# Editing an antibody Fv against a response regulator receiver domain

The target was the response regulator receiver domain-containing protein from Fulvimarina manganoxydans.

Target sequence: MSMSVVIVEDEALIALDLEGIVEDAGFTVAGIAIDMAEALSIVAAAKVDVAIVDLRLAKGCSGLETARHLRMHHGVATLFVSGSMSEDLVRQALSLAPVGFVEKPFTPTQIRQPLDAAHYLKRHIAL

Starting Fv, numbered sequentially along each chain: VH: EVQLVESGGGLVQPGGSLRLSCAASGFTFSDSRMHWVRQAPGKGLEWVASIRVSSGATYYADSVKGRFTISADTSKNTAYLQMNSLRAEDTAVYYCARQHLFHLDYWGQGTLVTVSS VL: DIQMTQSPSSLSASVGDRVTITCRASQRVSLDLALAWYQQKPGKAPKLLIYSVTTLQSGVPSRFSGSRSGTDFTLTISSLQPEDFATYYCQQYKFSSRLTFGQGTKVEIK

The predicted pose of the binder on its target:
């Protein structure tokens, strides 16, 4: 079974672009969420291996807190995507052992490569 | 000018098979996401299947999963719906449509499939 | 599974009337832009009217408009014309290019 990915992104066109990149990499998109509540609902309803998470979400929602909850309670690894990131934010995100960090604007390769690496590790190390 | 033309509808007995075609023109077919949507007589619209042409990724409504297969041929700019194990409840007009963003901006004229003994 | 419930199921109105059609999502719509409205005239394919909740498709008359209030989405026809006799559908985007349509609202002209 291919790797399953949830996308946590409140900008609609970026979310659609990420969906296409994930599909082009041969993976399944389990859903698109604009905040933590939706992300948690998706992972509760289906098996998810990786989350692509925007560190800065609208309406005061924290991408970092979303990723922390997904990791701690669901074992979901994170690929972070964001505009400019402060050193403090990056330091906090590293404690979650993320699959990678990608700055906006990004290329399809910048998203696909960390996902491919996560998929390889899933197939050859765990389970 | 974007155009979508469906064909292949007809009368078929339950358990039978049909293949629908959707000939596309006026846009880059290989970059598109194509959909089949059906409408039973006197009823509403029901989404059936979709394909992202570039990757071949496909998705199906639960009501048709395992019986229908969506595919695309980029050399012919054509999407297909292979319908197997047809049932009376599959009787409908079948539309193909092109996705833009989160909606279907262009639709074909539809092709009628009647499943009846 | 997300249900899109339209109301009313049908209505009769006179030329010149203001008509409103409501579509309610049973669950939160994930993206602000993931709601569209379609018009279907008898014997014809559906036609896109409004996308991204409020944006009018090119060539659609300005008497059509869309809005949102919470989980309720509304299509308004400000002054009904004879050619607006049709059935109207809302549509929500689900992940992975999956779609859900409302059951439709038939507008009949008296």
């Amino acid at each position: 079974m291919s790797m399953s990915v949830v996308i946590v992104e409140d900008e609609a066109l970026i979310a659609l672009d990420l969906e296409g990149i994930v599909e082009d990499a041969g993976f399944t998109v389990a859903g698109i969420a604009i905040d933590m509540a939706e992300a948690l609902s998706i992972v509760a309803a289906a098996k998810v291996d990786v989350a692509i998470v925007d560190l800065r979400l609208a309406k005061g929602c924290s991408g970092l807190e979303t990723a922390r909850h997904l990791r701690m309670h669901h074992g979901v690894a994170t690929l972070f995507v964001s505009g400019s990131m402060s050193e403090d934010l990056v330091r906090q995100a590293l404690s979650l052992a993320p699959v990678g960090f990608v700055e906006k604007p990004f290329t399809p390769t910048q998203i696909r490569q960390p996902l491919d690496a996560a998929h390889y590790l899933k197939r050859h190390i765990a389970l | 000018e974007v155009q979508l033309v469906e064909s292949g509808g007809g009368l078929v007995q339950p358990g039978g098979s049909l293949r629908l075609s959707c000939a596309a023109s006026g846009f880059t077919f290989s970059d598109s996401r194509m959909h089949w949507v059906r409408q039973a007589p006197g009823k509403g619209l029901e989404w059936v299947a979709s394909i992202r042409v570039s990757s071949g990724a496909t998705y199906y409504a639960d009501s048709v999963k395992g019986r229908f297969t969506i595919s695309a041929d980029t050399s012919k700019n054509t999407a297909y719906l292979q319908m197997n194990s047809l049932r009376a409840e599959d009787t409908a007009v079948y539309y193909c449509a092109r996705q833009h963003l989160f909606h279907l901006d262009y639709w074909g004229q539809g092709t009628l499939v009647t499943v009846s003994s | 599974d997300i249900q899109m419930t339209q109301s009313p199921s049908s209505l009769s109105a006179s030329v010149g009337d203001r008509v409103t059609i409501t579509c309610r999502a049973s669950q939160r719509v994930s993206l602000d832009l993931a709601l569209a409205w379609y018009q279907q005239k008898p014997g014809k394919a559906p036609k896109l009217l409004i996308y991204s909740v409020t944006t009018l498709q090119s060539g659609v008359p300005s008497r059509f408009s869309g809005s949102r209030s919470g989980t309720d989405f509304t299509l308004t026809i400000s002054s009904l014309q004879p050619e607006d006799f049709a059935t109207y559908y809302c549509q929500q985007y689900k992940f992975s290019s999956r779609l859900t349509f409302g059951q439709g609202t038939k507008v009949e002209i008296k």

All structures and changes in binding were predicted, not measured.

## Trial 1: Heavy-chain R52Y

Heavy-chain R52, in CDR-H2, lay against target G20 and E23 and formed a salt bridge with D24. The predicted outcome of R52Y was a loss of binding, so the starting design remained the current lead. The variant could not be placed reliably on the target, but a neutral tyrosine probably could not replace arginine's attraction to this acidic helix.

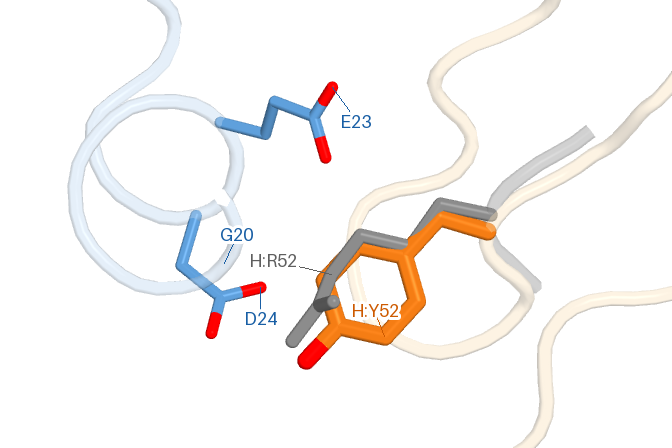
Heavy-chain R52Y near target G20, E23 and D24, with the old side chain gray, the new one orange and target residues blue. Only one of the repeated predictions is pictured each time, with dashes for its possible hydrogen bonds; only those that persist from model to model count as bonds in the text.

## Trial 2: Heavy-chain R33I/S55V and light-chain S30V

Heavy-chain R33 (CDR-H1) formed salt bridges with target E19 and E23, and heavy-chain S55 (CDR-H2) rested against target E23. Light-chain S30 (CDR-L1) grazed target I32, I34 and E38. Relative to the current lead, the edits made the Fv a poorer predicted binder and were dropped. No dependable pose emerged. Losing the arginine's charge pairs was a plausible cause, though no edit was isolated.

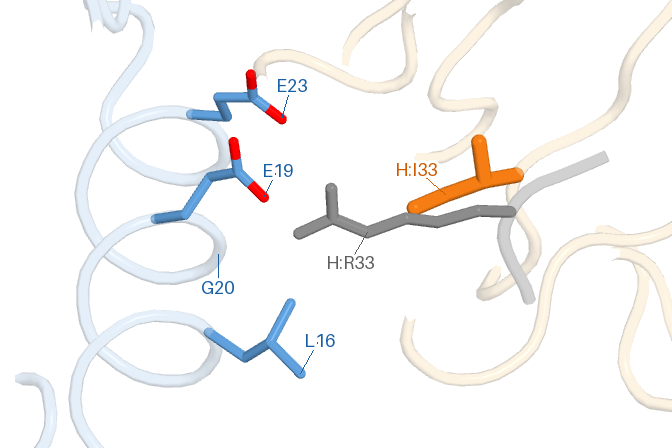
Heavy-chain R33I near target L16, E19, G20 and E23.

## Trial 3: Light-chain S30Y

Light-chain S30, in faint contact with target I32, I34 and E38, was now changed alone. S30Y weakened predicted binding and was discarded. The variant's placement was uncertain, but an aromatic ring may have been too bulky here.

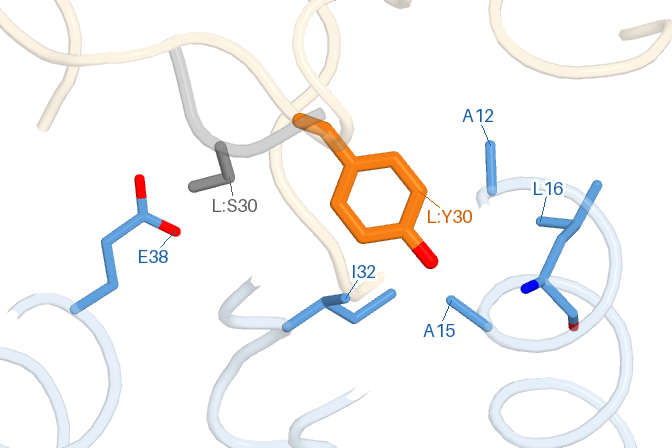
Light-chain S30Y laid onto the earlier design's pose, with target A12, A15, L16, I32 and E38.

## Trial 4: Light-chain L33E

Light-chain L33, in CDR-L1, rested on target A12. The L33E variant was expected to bind more strongly and became the current lead. Glutamate touched the same alanine, so the contacts did not explain the gain.

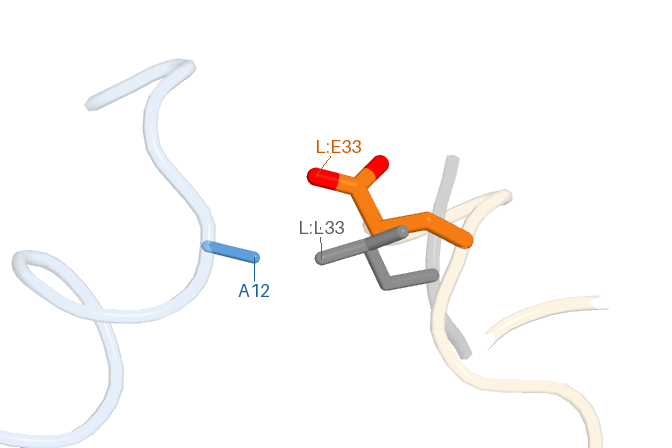
Light-chain L33E beside target A12.

## Trial 5: Light-chain F95Y

In the current lead, light-chain F95 (CDR-L3) lay against target I32. The computed outcome of F95Y was a gain in binding, and the edit was kept. Tyrosine covered target V29, A30 and G31 as well as I32. Its hydroxyl may have suited the exposed backbone of this loop while the ring preserved nonpolar packing.

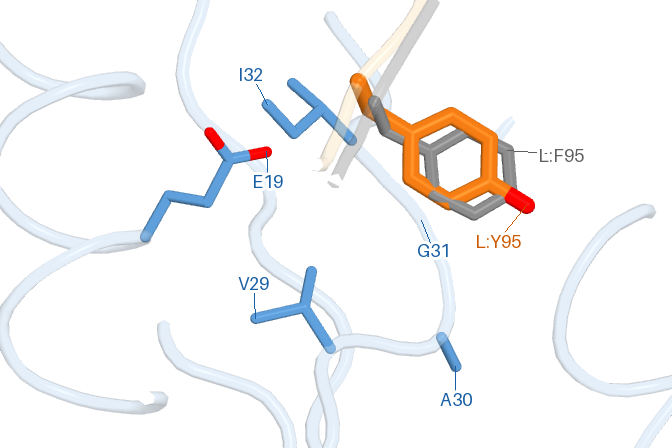
Light-chain F95Y with target E19, V29, A30, G31 and I32.

## Trial 6: Light-chain S97G

Light-chain S97, also in CDR-L3, only brushed target E19. S97G made the Fv a better predicted binder than the current lead and was carried forward. Glycine's contact was just as faint, but light-chain Y93 now packed against target L16. Glycine permits backbone angles that other residues resist, which may have let the loop settle closer.

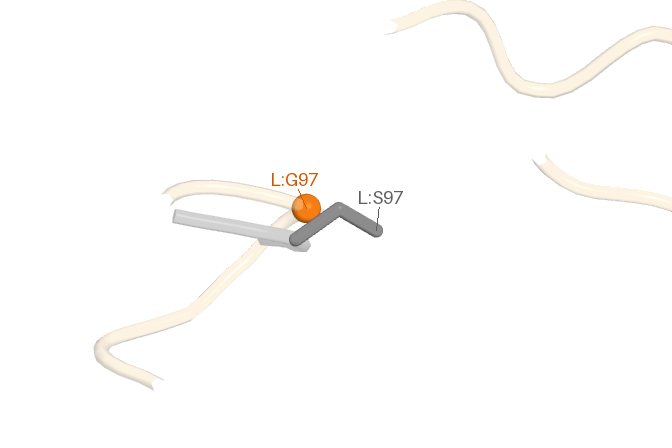
Light-chain S97G, with no target residue near enough to draw.

## Trial 7: Heavy-chain S55D

Heavy-chain S55 now made only glancing contact with target E23 and D24. S55D greatly weakened predicted binding and was rejected. No trustworthy pose was obtained, but repulsion was a likely cause, since the edit put a carboxylate beside acidic side chains.

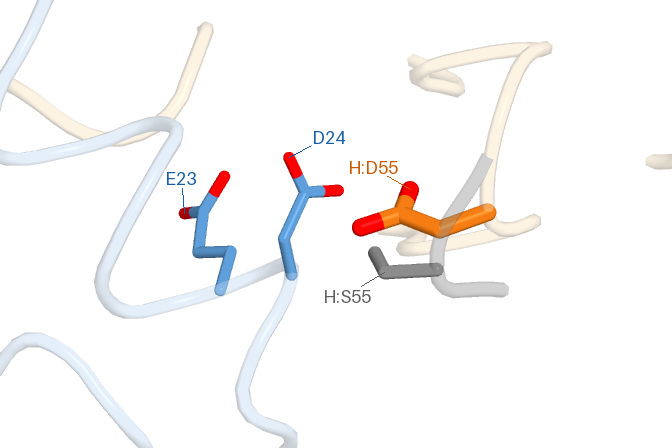
Heavy-chain S55D beside target E23 and D24.

## Trial 8: Heavy-chain F102R

Heavy-chain F102, in CDR-H3, sat on the nonpolar patch of target A12, L13 and L16. The F102R variant was expected to bind on par with the current lead and was not adopted.

Arginine still lay against target A12 and L16 and hydrogen-bonded to the A12 backbone, while heavy-chain L101 reached target L16. Light-chain L31 traded target I32 for I34, and light-chain S30 lost its hydrogen bond to the target I32 backbone. Arginine's long stem apparently stood in for the ring, with gains and losses roughly cancelling.

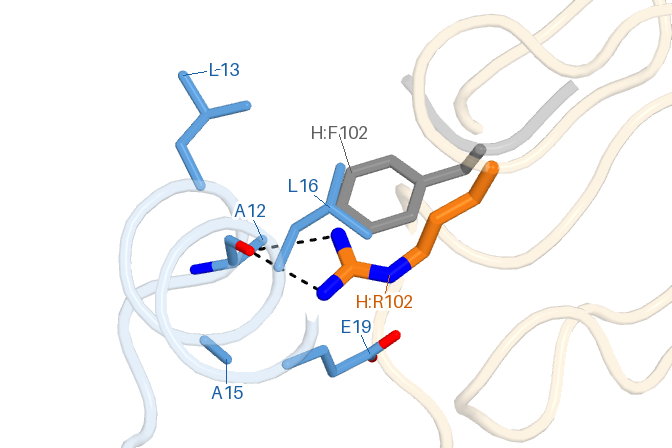
Heavy-chain F102R with target A12, L13, A15, L16 and E19.

## Trial 9: Heavy-chain Y59F and light-chain S30P/L31N

Heavy-chain Y59 (CDR-H2) leaned on target E23 and hydrogen-bonded to it. Light-chain S30 hydrogen-bonded to target E38 and the I32 backbone, and light-chain L31 touched target A12 and I32. The predicted outcome was a large loss of binding, and the current lead stayed.

The phenylalanine and proline scarcely reached the target, and the asparagine held no lasting contact. Heavy-chain A57 also left target E23, and light-chain E33 left target A12. Removing hydrogen-bond donors and nonpolar packing together probably caused the loss, in unknown shares.

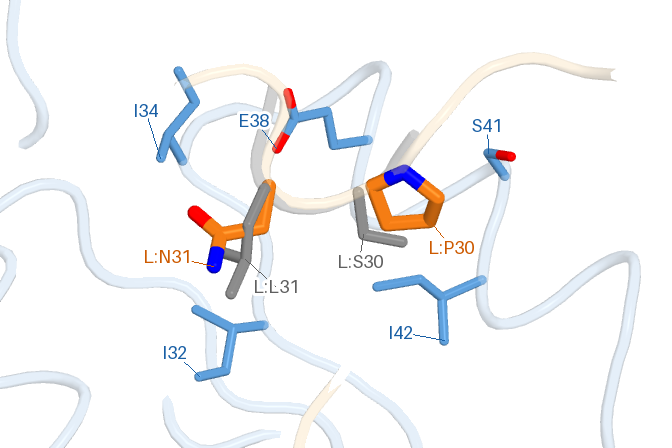
Light-chain S30P/L31N, with the old binder laid onto the new pose, near target I32, I34, E38, S41 and I42.

## Trial 10: Heavy-chain T58S and light-chain L31F

Heavy-chain T58 (CDR-H2) had no stable target contact, while light-chain L31 (CDR-L1) lay on target A12 and I32. Together the edits made the Fv a better predicted binder, and both entered the current lead.

Heavy-chain S58 stayed off the target, but light-chain F31 spread across target D10, E11, A12, A15, I32 and I34. Heavy-chain F102 lost target L13, and light-chain S30 lost its bond to the target I32 backbone. The ring's fuller fit between helix and loops probably outweighed these losses, although L31F was not tested alone.

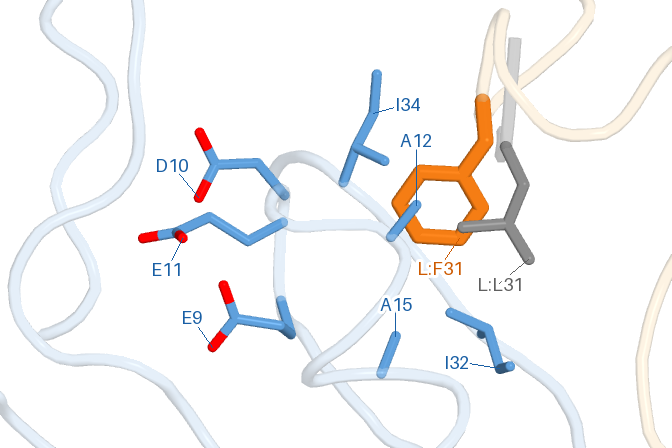
Light-chain L31F among target E9, D10, E11, A12, A15, I32 and I34.

## Trial 11: Light-chain T54S

Light-chain T54, in CDR-L2, made no persistent contact with the target. T54S left predicted binding essentially unchanged and was not kept. Serine was equally uninvolved. Light-chain R28 gained salt bridges to target D35 and E38, without evident benefit.

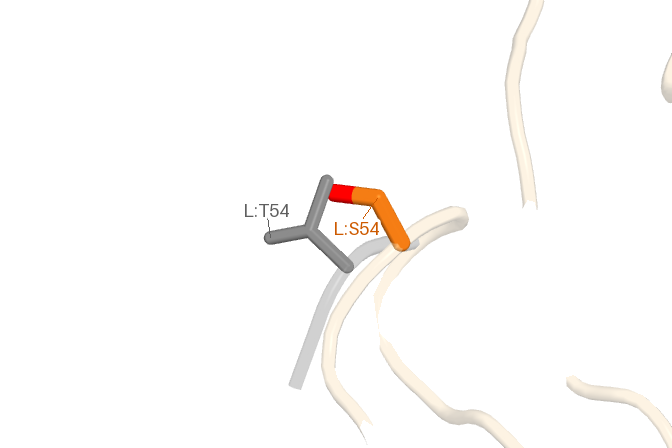
Light-chain T54S, with no target residue within drawing distance.

## Trial 12: Heavy-chain S54A/S55W and light-chain S30F

In CDR-H2, heavy-chain S54 hydrogen-bonded to target D24, and heavy-chain S55 skimmed target E23 and D24. Light-chain S30 hydrogen-bonded to target E38. The variant was expected to bind far more weakly than the current lead and was dropped.

Both hydrogen bonds disappeared. Tryptophan lay across target E23, D24 and G26 and bonded to the D24 backbone, and phenylalanine met target I32. However, heavy-chain R52 lost target G20, while light-chain E33 and Y95 lost target A12 and V29, respectively. The large rings may have made their contacts by displacing other parts of the interface.

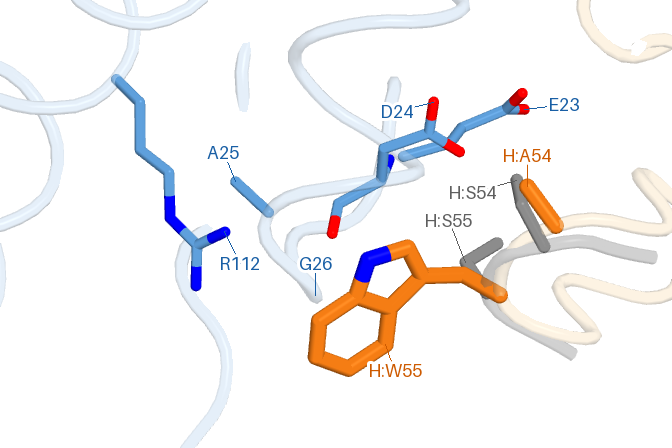
Heavy-chain S54A/S55W with target E23, D24, A25, G26 and R112.

## Trial 13: Heavy-chain A57S and light-chain L35F/K94R

Heavy-chain A57 (CDR-H2) touched target E23, whereas light-chain L35 (CDR-L1) and K94 (CDR-L3) had no consistent target contact. The modelled outcome was a gain in binding, and all three edits were kept.

The new residues repeated that contact pattern. Elsewhere, heavy-chain L101 gained packing against target L13 and L16, and light-chain R28 formed a salt bridge with target D35. The benefit may have come indirectly from loop positioning and could not be assigned to one edit.

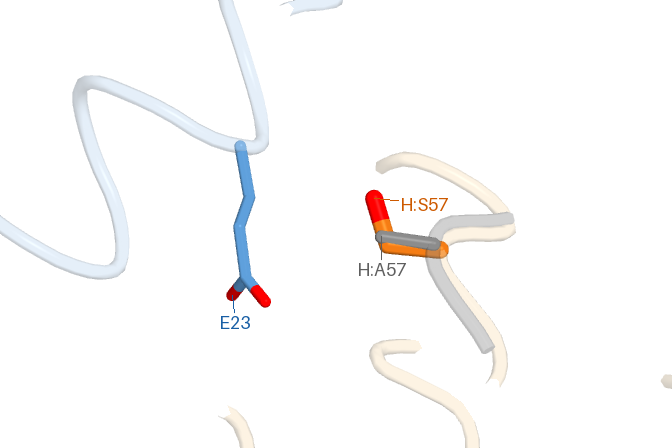
Heavy-chain A57S beside target E23.

## Trial 14: Heavy-chain D31G and light-chain F31G/E33L

Heavy-chain D31 (CDR-H1) did not steadily engage the target. Light-chain F31 covered target D10, E11, A12, A15, I32 and I34, and light-chain E33 touched target A12. Relative to the current lead, the edits made a poorer predicted binder and were discarded.

Light-chain G31 offered only a backbone hydrogen bond to target E38, while light-chain L33 reached target D10, A12 and I34. Light-chain S30 gained hydrogen bonds with target I32 and E38. Heavy-chain R52 exchanged packing on target E23 for a salt bridge, and heavy-chain S54 and S57 lost their holds on target D24 and E23, respectively. The new contacts probably could not make up for these losses and the missing ring.

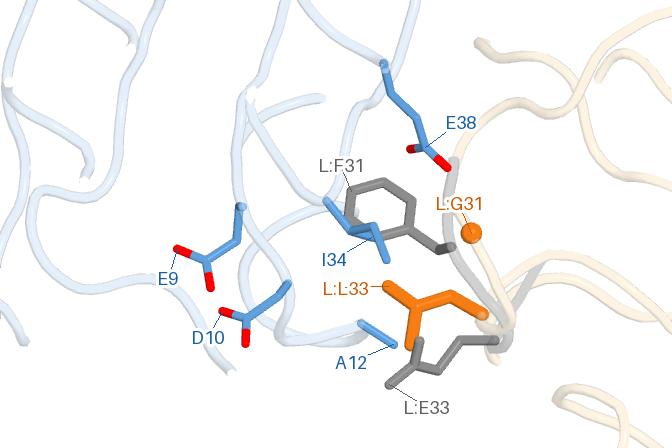
Light-chain F31G/E33L, with the old binder laid onto the new pose, near target E9, D10, A12, I34 and E38.

## Trial 15: Heavy-chain S54R

Heavy-chain S54 hydrogen-bonded to target D24. The S54R variant was expected to bind about as well as the current lead, which was retained. Arginine rested against target D24 without a salt bridge, so it seemingly swapped a hydrogen bond for packing of similar value.

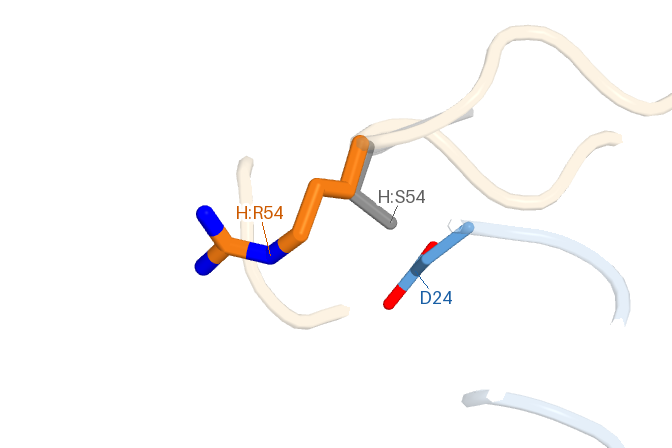
Heavy-chain S54R beside target D24.

## The best design and what the target wanted

The best design came from trial 13 and carried heavy-chain A57S/T58S and light-chain L31F/L33E/L35F/K94R/F95Y/S97G. It was predicted to bind far better than the starting Fv, with a confidently modelled interface.

Final sequence: VH: EVQLVESGGGLVQPGGSLRLSCAASGFTFSDSRMHWVRQAPGKGLEWVASIRVSSGSSYYADSVKGRFTISADTSKNTAYLQMNSLRAEDTAVYYCARQHLFHLDYWGQGTLVTVSS VL: DIQMTQSPSSLSASVGDRVTITCRASQRVSFDEAFAWYQQKPGKAPKLLIYSVTTLQSGVPSRFSGSRSGTDFTLTISSLQPEDFATYYCQQYRYSGRLTFGQGTKVEIK

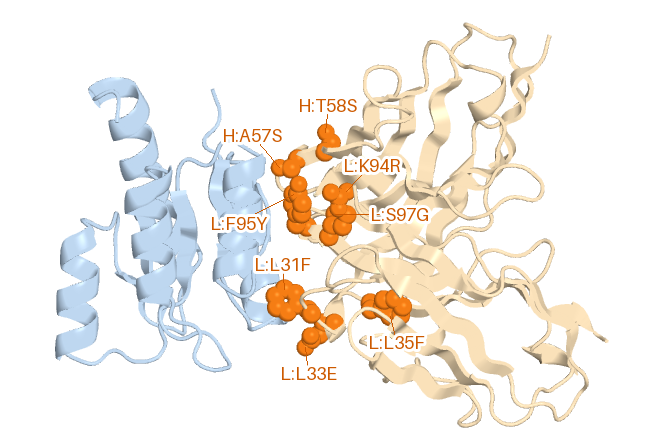
The final complex, with the target pale blue, the binder pale orange and side chains that differ from the start as orange spheres.

Opposite target E19, E23 and D24, the predictions favored positive charge and hydrogen-bond donors: heavy-chain R33 and R52, supported by heavy-chain S54 and Y59 and light-chain Y93 and S96. Over target A12, L13 and L16, they favored the nonpolar cover of heavy-chain L101 and F102, although arginine could replace the latter.

Along the target loop from V29 to I34, the predictions favored aromatic rings at light-chain F31 and Y95. They also favored a small donor at light-chain S30, facing target E38, along with flexible light-chain G97 and, for unclear reasons, light-chain E33.

They disfavored aspartate at heavy-chain 55, tyrosine at heavy-chain 52 and bulk at light-chain 30. On the less certain evidence of combined edits, they also argued against removing the charge of heavy-chain R33, the hydroxyl of heavy-chain Y59 or the nonpolar side chain at light-chain 31.